Client: The target is small ribosomal subunit protein bS20 from Brachyspira.

Target sequence: MPNIASASKRLRQNEVRNLYNRKIKSFLNTQKKKVIKAVDSNDKNLASEEFKKYASALDKAARKSVIHANRAAAKKSDMMKKINAMN

Starting binder sequence: PSREEILEAEIKESWANIAAFFKARDASLASLKADAGDDKDWHAFVKFLQDDADKMKKLASDTRKEFDKEKDVKKKGIIVEGLAERLLKLMQ

Structure prediction before any mutation:
């Protein structure tokens, strides 16, 4: 006789972590796009302001093991180079 | 154990699994909220996730009312596992 708790067991297992990892990665992309938009608009003050938020989000994601710390550092360095090259 | 006793034990397990899901989700949201500081975008992000979790809790509460009215053990099982399937779908 089949066990009726099949779906609820799947729900309890590691689905919450996977969901939040996906949501945090989506948020990181949104924050990245805000920096890129400011850079494309040649607004260095806005780009710097948005970069601080993006960098903070990358650090939070690294602390939660959503991304590796060295990947977070690389993404921050790449974006900082783009901002520093403005004007 | 009788067929009904087996089903009742499995139904109890189903509700325990759903409660563990919400407990894990609440803990995750609390951790995300603690990281927000004065970042307005992060606050909005966490609020969006919290609102989604609240909708799922309301669905569970409404389903529990339906579950409590049902007397047939097999139908009770269908109701609680149907809730779990709906919650899985909403997480996608």
């Amino acid at each position: 006789m089949p066990n009726i708790a099949s779906a609820s067991k799947r729900l309890r297992q590691n689905e919450v972590r996977n969901l939040y990892n996906r949501k945090i990665k989506s948020f990181l992309n949104t924050q990245k796009k805000k920096v890129i938009k400011a850079v494309d608009s040649n607004d260095k003050n806005l780009a710097s302001e948005e970069f601080k938020k993006y960098a903070s989000a990358l650090d939070k994601a690294a602390r939660k093991s959503v991304i590796h710390a060295n990947r977070a550092a690389a993404k921050k360095s790449d974006m900082m180079k783009k901002i520093n090259a403005m004007n | 154990p009788s067929r009904e006793e087996i089903l009742e034990a499995e139904i109890k397990e189903s509700w325990a699994n759903i409660a563990a899901f919400f407990k894990a989700r609440d803990a995750s949201l609390a951790s995300l909220k603690a990281d927000a500081g004065d970042d307005k975008d992060w606050h909005a992000f966490v609020k969006f996730l919290q609102d989604d979790a609240d909708k799922m809790k309301k669905l569970a509460s409404d389903t529990r009312k339906e579950f409590d009215k049902e007397k047939d053990v097999k139908k009770k099982g269908i109701i609680v596992e149907g809730l779990a399937e709906r919650l899985l779908k909403l997480m996608q």

Consultant: All structures and binding outcomes here are computational predictions, and none comes from an assay.

Client: The first step is Asp41→Phe. The binder's Asp41, in helix 2, forms salt bridges with target Lys34 and Lys53, hydrogen-bonds to Gln31, rests against Phe27 and lies near the like-charged Glu50. Is the swap predicted to be harmful or helpful?

Consultant: Very harmful, apparently, so the starting design remains the running best. The variant has no reliably predicted placement on the target. Phenylalanine cannot pair with the lysines, which probably outweighs any relief of repulsion from Glu50.

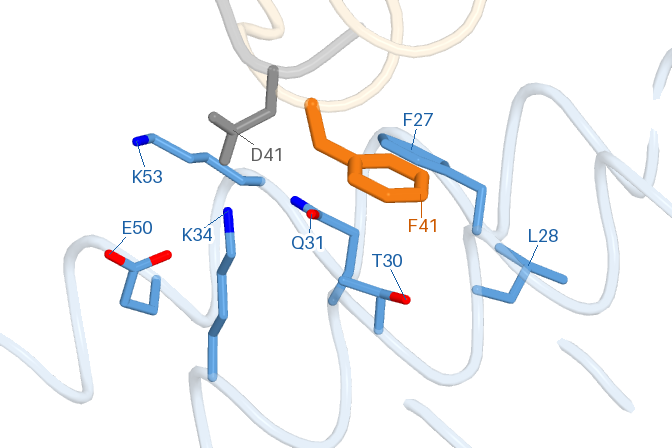
Asp41→Phe overlaid on the earlier pose, with the old side chain gray, the new one orange and target residues, including Phe27, Gln31, Lys34 and Lys53, blue. These views use one predicted model apiece and draw its polar contacts as dashes; the text goes by what most predictions agree on, which may be fewer bonds.

Client: The binder's Ala24, in helix 1, only grazes target Val16. Which way does predicted affinity move with Ala24→Leu?

Consultant: Downward, so alanine stays. Leucine does settle against Val16, but binder Asp39 loses its salt bridge to target Lys60, and binder Asp41 its hydrogen bond to target Gln31. The added bulk may disturb the fit farther along.

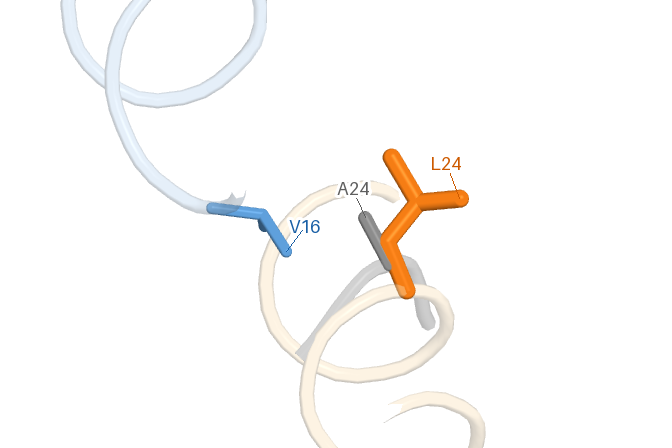
Ala24→Leu beside target Val16.

Client: The binder's Trp42, in helix 2, lies against target Phe27, Ala57 and Lys60. Does Trp42→Tyr retain, exceed or fall short of the running best's predicted binding?

Consultant: It falls short, and tryptophan stays. Tyrosine merely brushes target Ser26, Phe27 and Thr30. The binder shifts, gaining contacts with target Asn3 and Glu15 but losing some with Val16 and Tyr20. The smaller ring probably cannot span the surface that tryptophan covers.

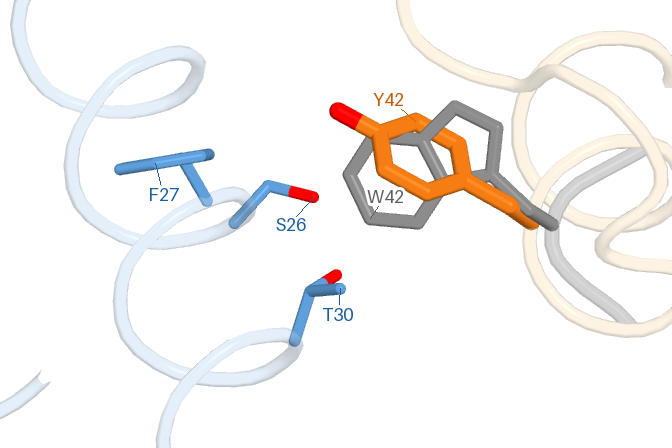
Trp42→Tyr near target Ser26, Phe27 and Thr30, with the old binder overlaid on the new pose.

Client: The binder's Asp39, in the loop between helices 1 and 2, forms a salt bridge with target Lys60. Where does Asp39→Gln stand relative to the running best?

Consultant: Far behind in predicted binding, so it is dropped. Glutamine leans on target Lys53 and hydrogen-bonds to its backbone, while binder Asp41 loses its bond to target Gln31 and binder Trp42 leaves target Ala57. A short, negative side chain may suit this lysine-rich area better.

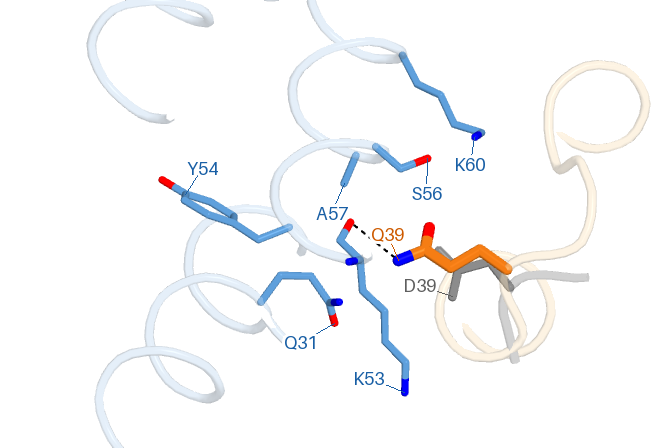
Asp39→Gln with target Gln31, Lys53, Ala57 and Lys60.

Client: The binder's Gly77, in helix 3, has only glancing contact with target Ile4. Evaluate Gly77→Met against the running best.

Consultant: It probably matches it in modelled binding, and is not carried forward. Methionine finds no lasting partner, so its extra hydrophobic surface seems to go unused. Binder Asn17 loses a hydrogen bond to target Ser8 at no evident cost.

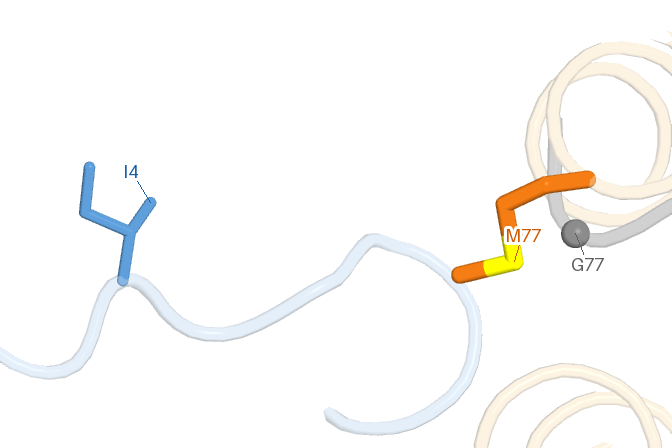
Gly77→Met beside target Ile4.

Client: The binder's Phe45, in helix 2, nestles against target Lys23, Ile24 and Phe27. Phe45→Ile: good idea or bad idea for binding?

Consultant: Bad idea; predicted binding drops sharply, and phenylalanine stays. No dependable bound arrangement emerges. Isoleucine is hydrophobic too, but its shorter, branched shape probably cannot replace a flat ring against these side chains.

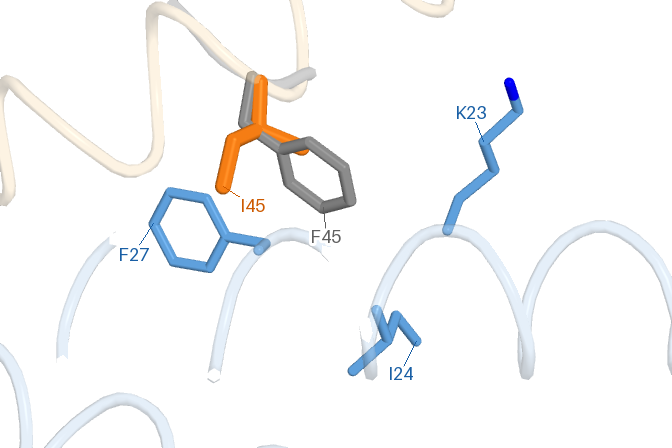
Phe45→Ile overlaid on the earlier pose, with target Lys23, Ile24 and Phe27.

Client: The binder's Phe21, in helix 1, contacts target Leu11 and Val16. Is Phe21→Leu harmful or helpful?

Consultant: Helpful, according to the prediction, and this variant becomes the running best. Leucine keeps only the Leu11 contact. Hydrogen bonds also disappear from binder Asn17 to target Ser8 and Arg12, and from binder Asp41 to target Gln31. A smaller hydrophobic side chain may fit this aliphatic patch more easily, but the contacts alone do not explain the gain.

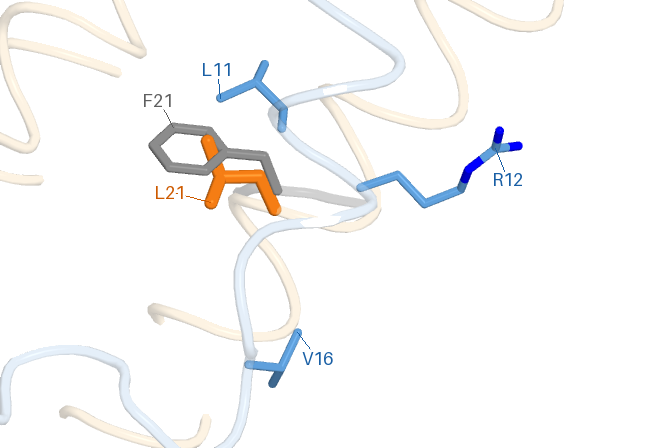
Phe21→Leu with target Leu11, Arg12 and Val16.

Client: With Leu21 in the binder, Phe45→Ile again replaces the ring lying against target Lys23, Ile24 and Phe27. Which way does computed affinity move?

Consultant: Steeply downward, so the running best is unchanged. The binder's placement is again uncertain, which suggests that Leu21 cannot compensate for the missing ring.

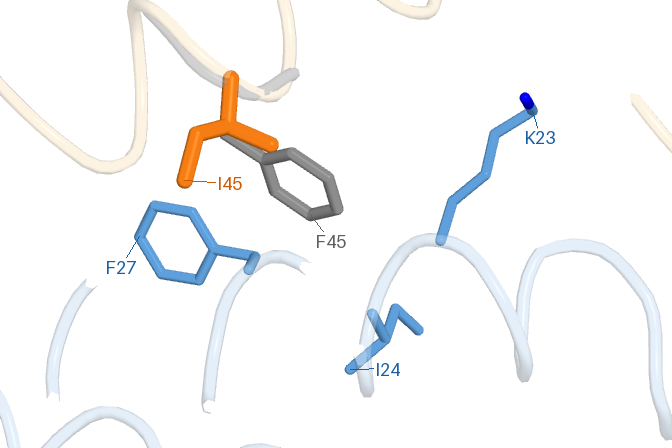
Phe45→Ile superimposed on the earlier pose, beside target Lys23, Ile24 and Phe27.

Client: The binder's Asp52, in helix 2, has no consistent contact with the target. Does Asp52→Glu retain, exceed or fall short of the running best's predicted binding?

Consultant: It exceeds it, so Glu52 joins Leu21 in the running best. Glutamate forms a salt bridge with target Lys23, probably because its extra methylene carries the same charge within reach. The bridge from binder Asp39 to target Lys60 disappears, so that particular pairing seems dispensable.

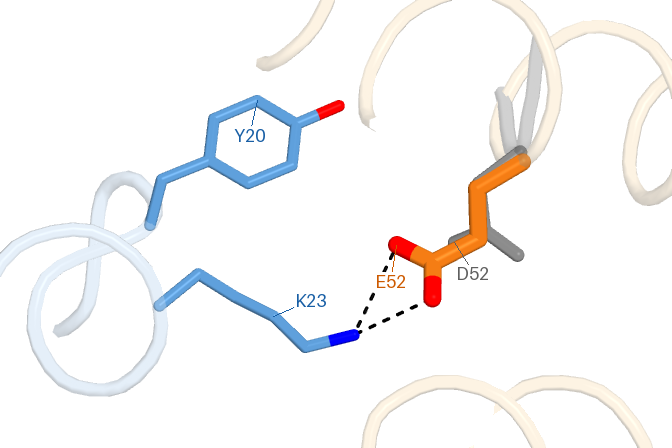
Asp52→Glu with target Tyr20 and Lys23.

Client: The binder's Ser31, in helix 1, hydrogen-bonds to target Lys64. Where does Ser31→Glu stand relative to the running best?

Consultant: Level with it in predicted binding, and serine stays. Glutamate makes only faint contact with Lys64. Placing opposite charges near each other does not guarantee a salt bridge, and the serine's hydrogen bond appears to contribute little.

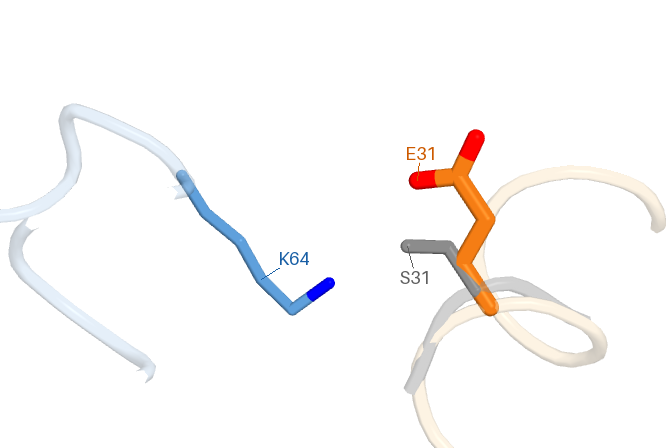
Ser31→Glu beside target Lys64.

Client: Phe45→Tyr adds a hydroxyl to the binder ring that meets target Lys23, Ile24 and Phe27. How does it compare with the running best?

Consultant: It is predicted to underperform by a wide margin, and is set aside. Tyrosine keeps Lys23 and Phe27 and hydrogen-bonds to the Lys23 backbone, but loses Ile24. Binder Arg25 and Leu32 also lose their packing against target Tyr20 and Lys64, respectively. Accommodating the polar hydroxyl may pull the ring out of its hydrophobic seat.

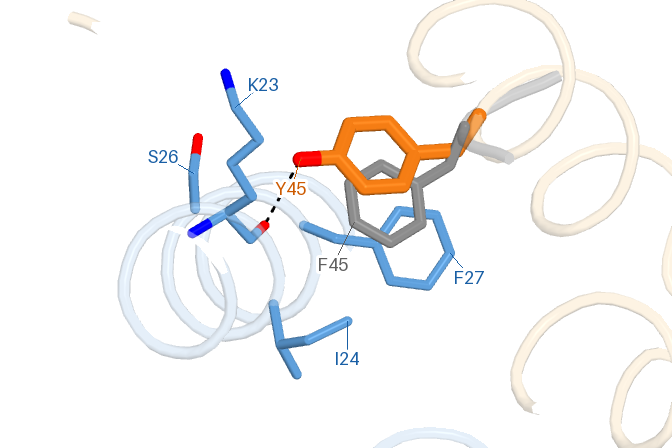
Phe45→Tyr with target Lys23, Ile24, Ser26 and Phe27.

Client: Now the binder carries Leu21 and Glu52, with Phe45 still against target Lys23, Ile24 and Phe27. Phe45→Ile here: good idea or bad idea?

Consultant: Bad idea; expected binding falls a long way, and Phe45 remains. Once more there is no trustworthy model of the complex. The preference for phenylalanine seems to hold despite gains elsewhere.

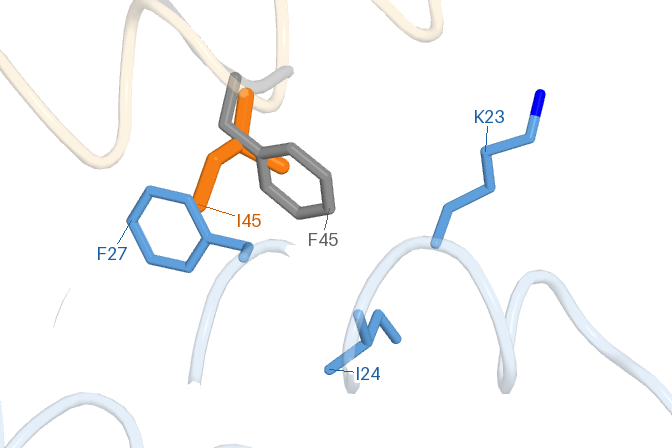
Phe45→Ile placed on the earlier pose, alongside target Lys23, Ile24 and Phe27.

Client: The binder's Glu81, in helix 3, touches target Ile4, Ala5 and Ala7. It hydrogen-bonds to the backbone of Ser6, Ala7 and Ser8, and to the Ser8 side chain. Is Glu81→Asn harmful or helpful?

Consultant: Neither, going by the prediction, so glutamate stays. Asparagine keeps only the Ile4 contact, while binder Asn17 regains its hydrogen bond to target Ser8. That may compensate, or the glutamate's bonds may be worth little more than those it could make with water.

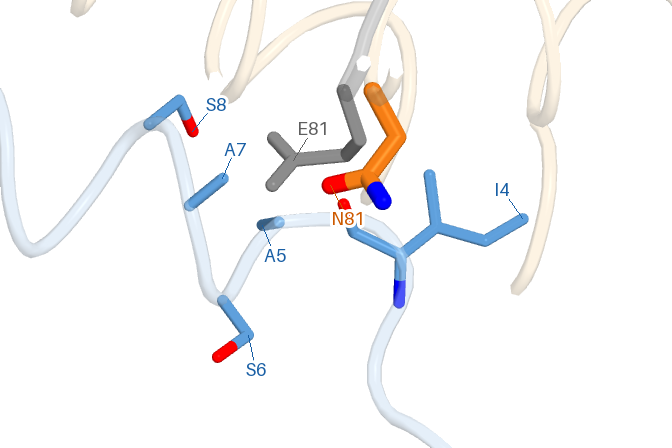
Glu81→Asn with target Ile4, Ala5, Ser6, Ala7 and Ser8.

Client: In the running best, Arg3 in helix 1 has no stable partner on the target. Which way does predicted affinity move with Arg3→Glu?

Consultant: Nowhere; it stays put, and arginine is kept. Glutamate rests against target Met1, and binder Asp39 recovers its salt bridge to target Lys60. Neither contact seems to add much.

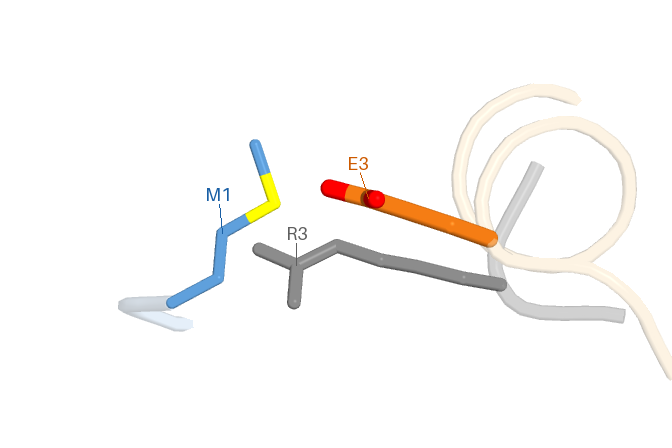
Arg3→Glu beside target Met1.

Client: The binder's Glu52 pairs with target Lys23. Determine whether Glu52→Tyr retains, exceeds or falls short of the running best's modelled binding.

Consultant: It falls far short, so Glu52 stays. Tyrosine gives up the salt bridge and only skims target Leu19, although binder Asp39 pairs with target Lys60 again. Taken with the aspartate result, this suggests that position 52 needs both negative charge and enough reach.

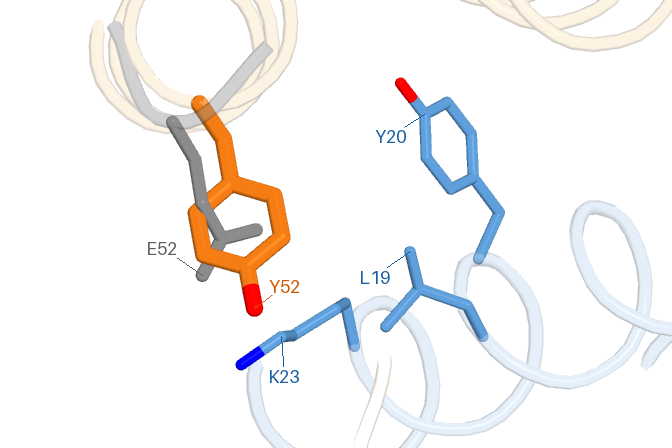
Glu52→Tyr with target Leu19, Tyr20 and Lys23.

Client: The binder's Ile18, in helix 1, just reaches target Leu11. Where does Ile18→Met stand in predicted binding?

Consultant: Level with the running best, and it is not adopted. Methionine makes fuller contact with Leu11, and binder Lys74 and Ile78 meet target Met1 and Pro2. At target Ser8, binder Asn17 trades packing for a hydrogen bond, while binder Ser14 loses its bond. These changes may simply cancel out.

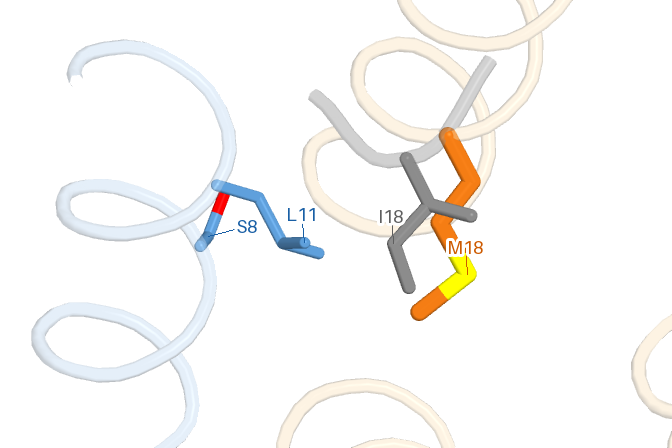
Ile18→Met with target Ser8 and Leu11.

Client: The binder's Arg25, in helix 1, lies against target Tyr20 and hydrogen-bonds to it. Evaluate Arg25→His against the running best.

Consultant: It probably outperforms it, by the prediction, and His25 is carried forward with Leu21 and Glu52. Histidine keeps both interactions with Tyr20 and adds contact with target Val16. Binder Leu21, Leu32 and Met91 gain contacts with target Val16, Tyr20 and Leu19, respectively, while binder Asn17 leaves target Arg12 and Met91 leaves target Leu11. The compact ring may let the neighbouring hydrophobic side chains fit more closely.

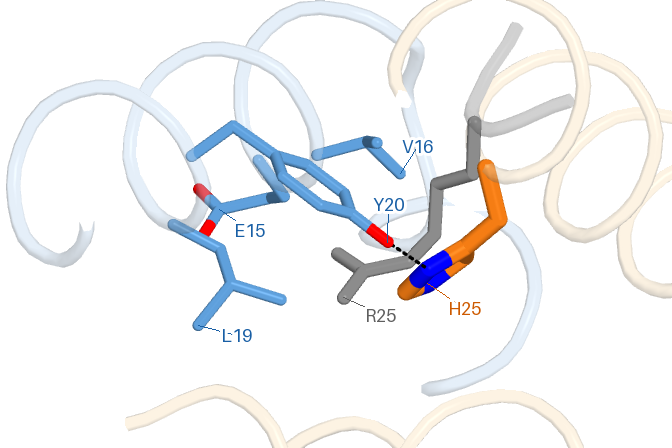
Arg25→His with target Glu15, Val16, Leu19 and Tyr20.

Client: The binder's Glu13, in helix 1, makes no persistent target contact at this step. Glu13→Tyr: good idea or bad idea?

Consultant: Neither, really. Predicted binding holds steady, and glutamate stays. Tyrosine finds no regular partner either, which probably explains the indifference. Elsewhere, binder Glu81 exchanges its hydrogen bonds to target Ser8 for packing against Ser6 and Ala7.

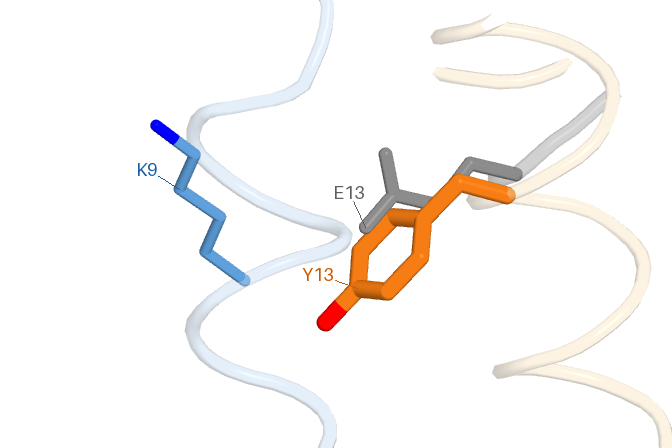
Glu13→Tyr near target Lys9.

Client: With His25 in place, the binder's Arg3 still lacks a consistent target contact. Is Arg3→Glu harmful or helpful in this setting?

Consultant: Neither, apparently; computed binding is about the same, and arginine remains. Glutamate makes no lasting contact here, so the charge at this position seems to matter little.

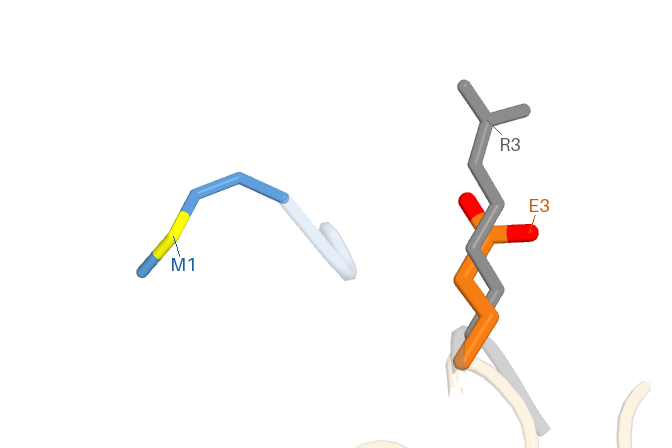
Arg3→Glu near target Met1.

Client: Which design is best overall?

Consultant: The one carrying Phe21→Leu/Arg25→His/Asp52→Glu. It is predicted to bind far better than the start, and its interface is modelled with confidence.

Its sequence is: PSREEILEAEIKESWANIAALFKAHDASLASLKADAGDDKDWHAFVKFLQDEADKMKKLASDTRKEFDKEKDVKKKGIIVEGLAERLLKLMQ

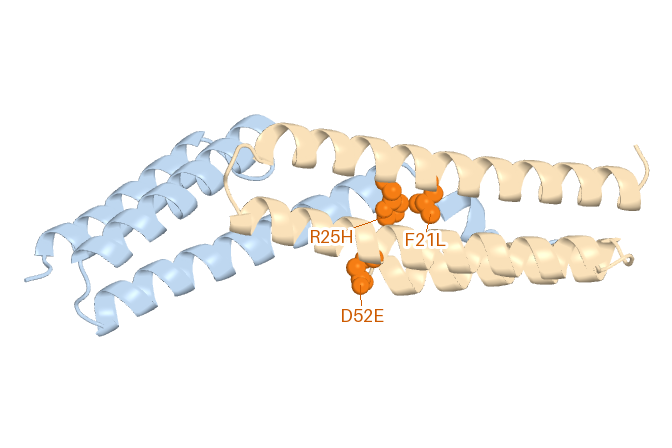
The whole final complex, with the target pale blue, the binder pale orange and the side chains that differ from the start as orange spheres.

Client: What does this target want from a binder?

Consultant: The predictions favor closely fitted hydrophobic side chains, with acidic ones near the target's lysines. On binder helix 2, that means phenylalanine at 45 against target Lys23, Ile24 and Phe27, and tryptophan at 42 across target Phe27, Ala57 and Lys60. On helix 1, they favor modest size around target Leu11, Val16 and Tyr20: leucine at 21, alanine at 24, and histidine at 25 to combine packing with a hydrogen bond. Binder Leu29, Leu32, Leu49, Leu88 and Met91 extend the hydrophobic contact, though no swap tests them.

For charge, the predictions favor binder Asp41 facing target Lys34 and Lys53, Asp39 in the nearby loop, and Glu52. The reasons for the last two are less certain, because neither the Asp39 bridge to target Lys60 nor the Glu52 bridge to target Lys23 appears among the final design's contacts.

They argue against replacing those acids with neutral side chains, enlarging Ala24, shrinking Trp42, or giving position 45 a branched chain or a hydroxyl. The swaps tried at binder positions 3, 13, 18, 31, 77 and 81 make little predicted difference, even where contacts come or go. What the predictions favor is shape and charge suited to the target's helical surface, and an added contact alone is no assurance of that.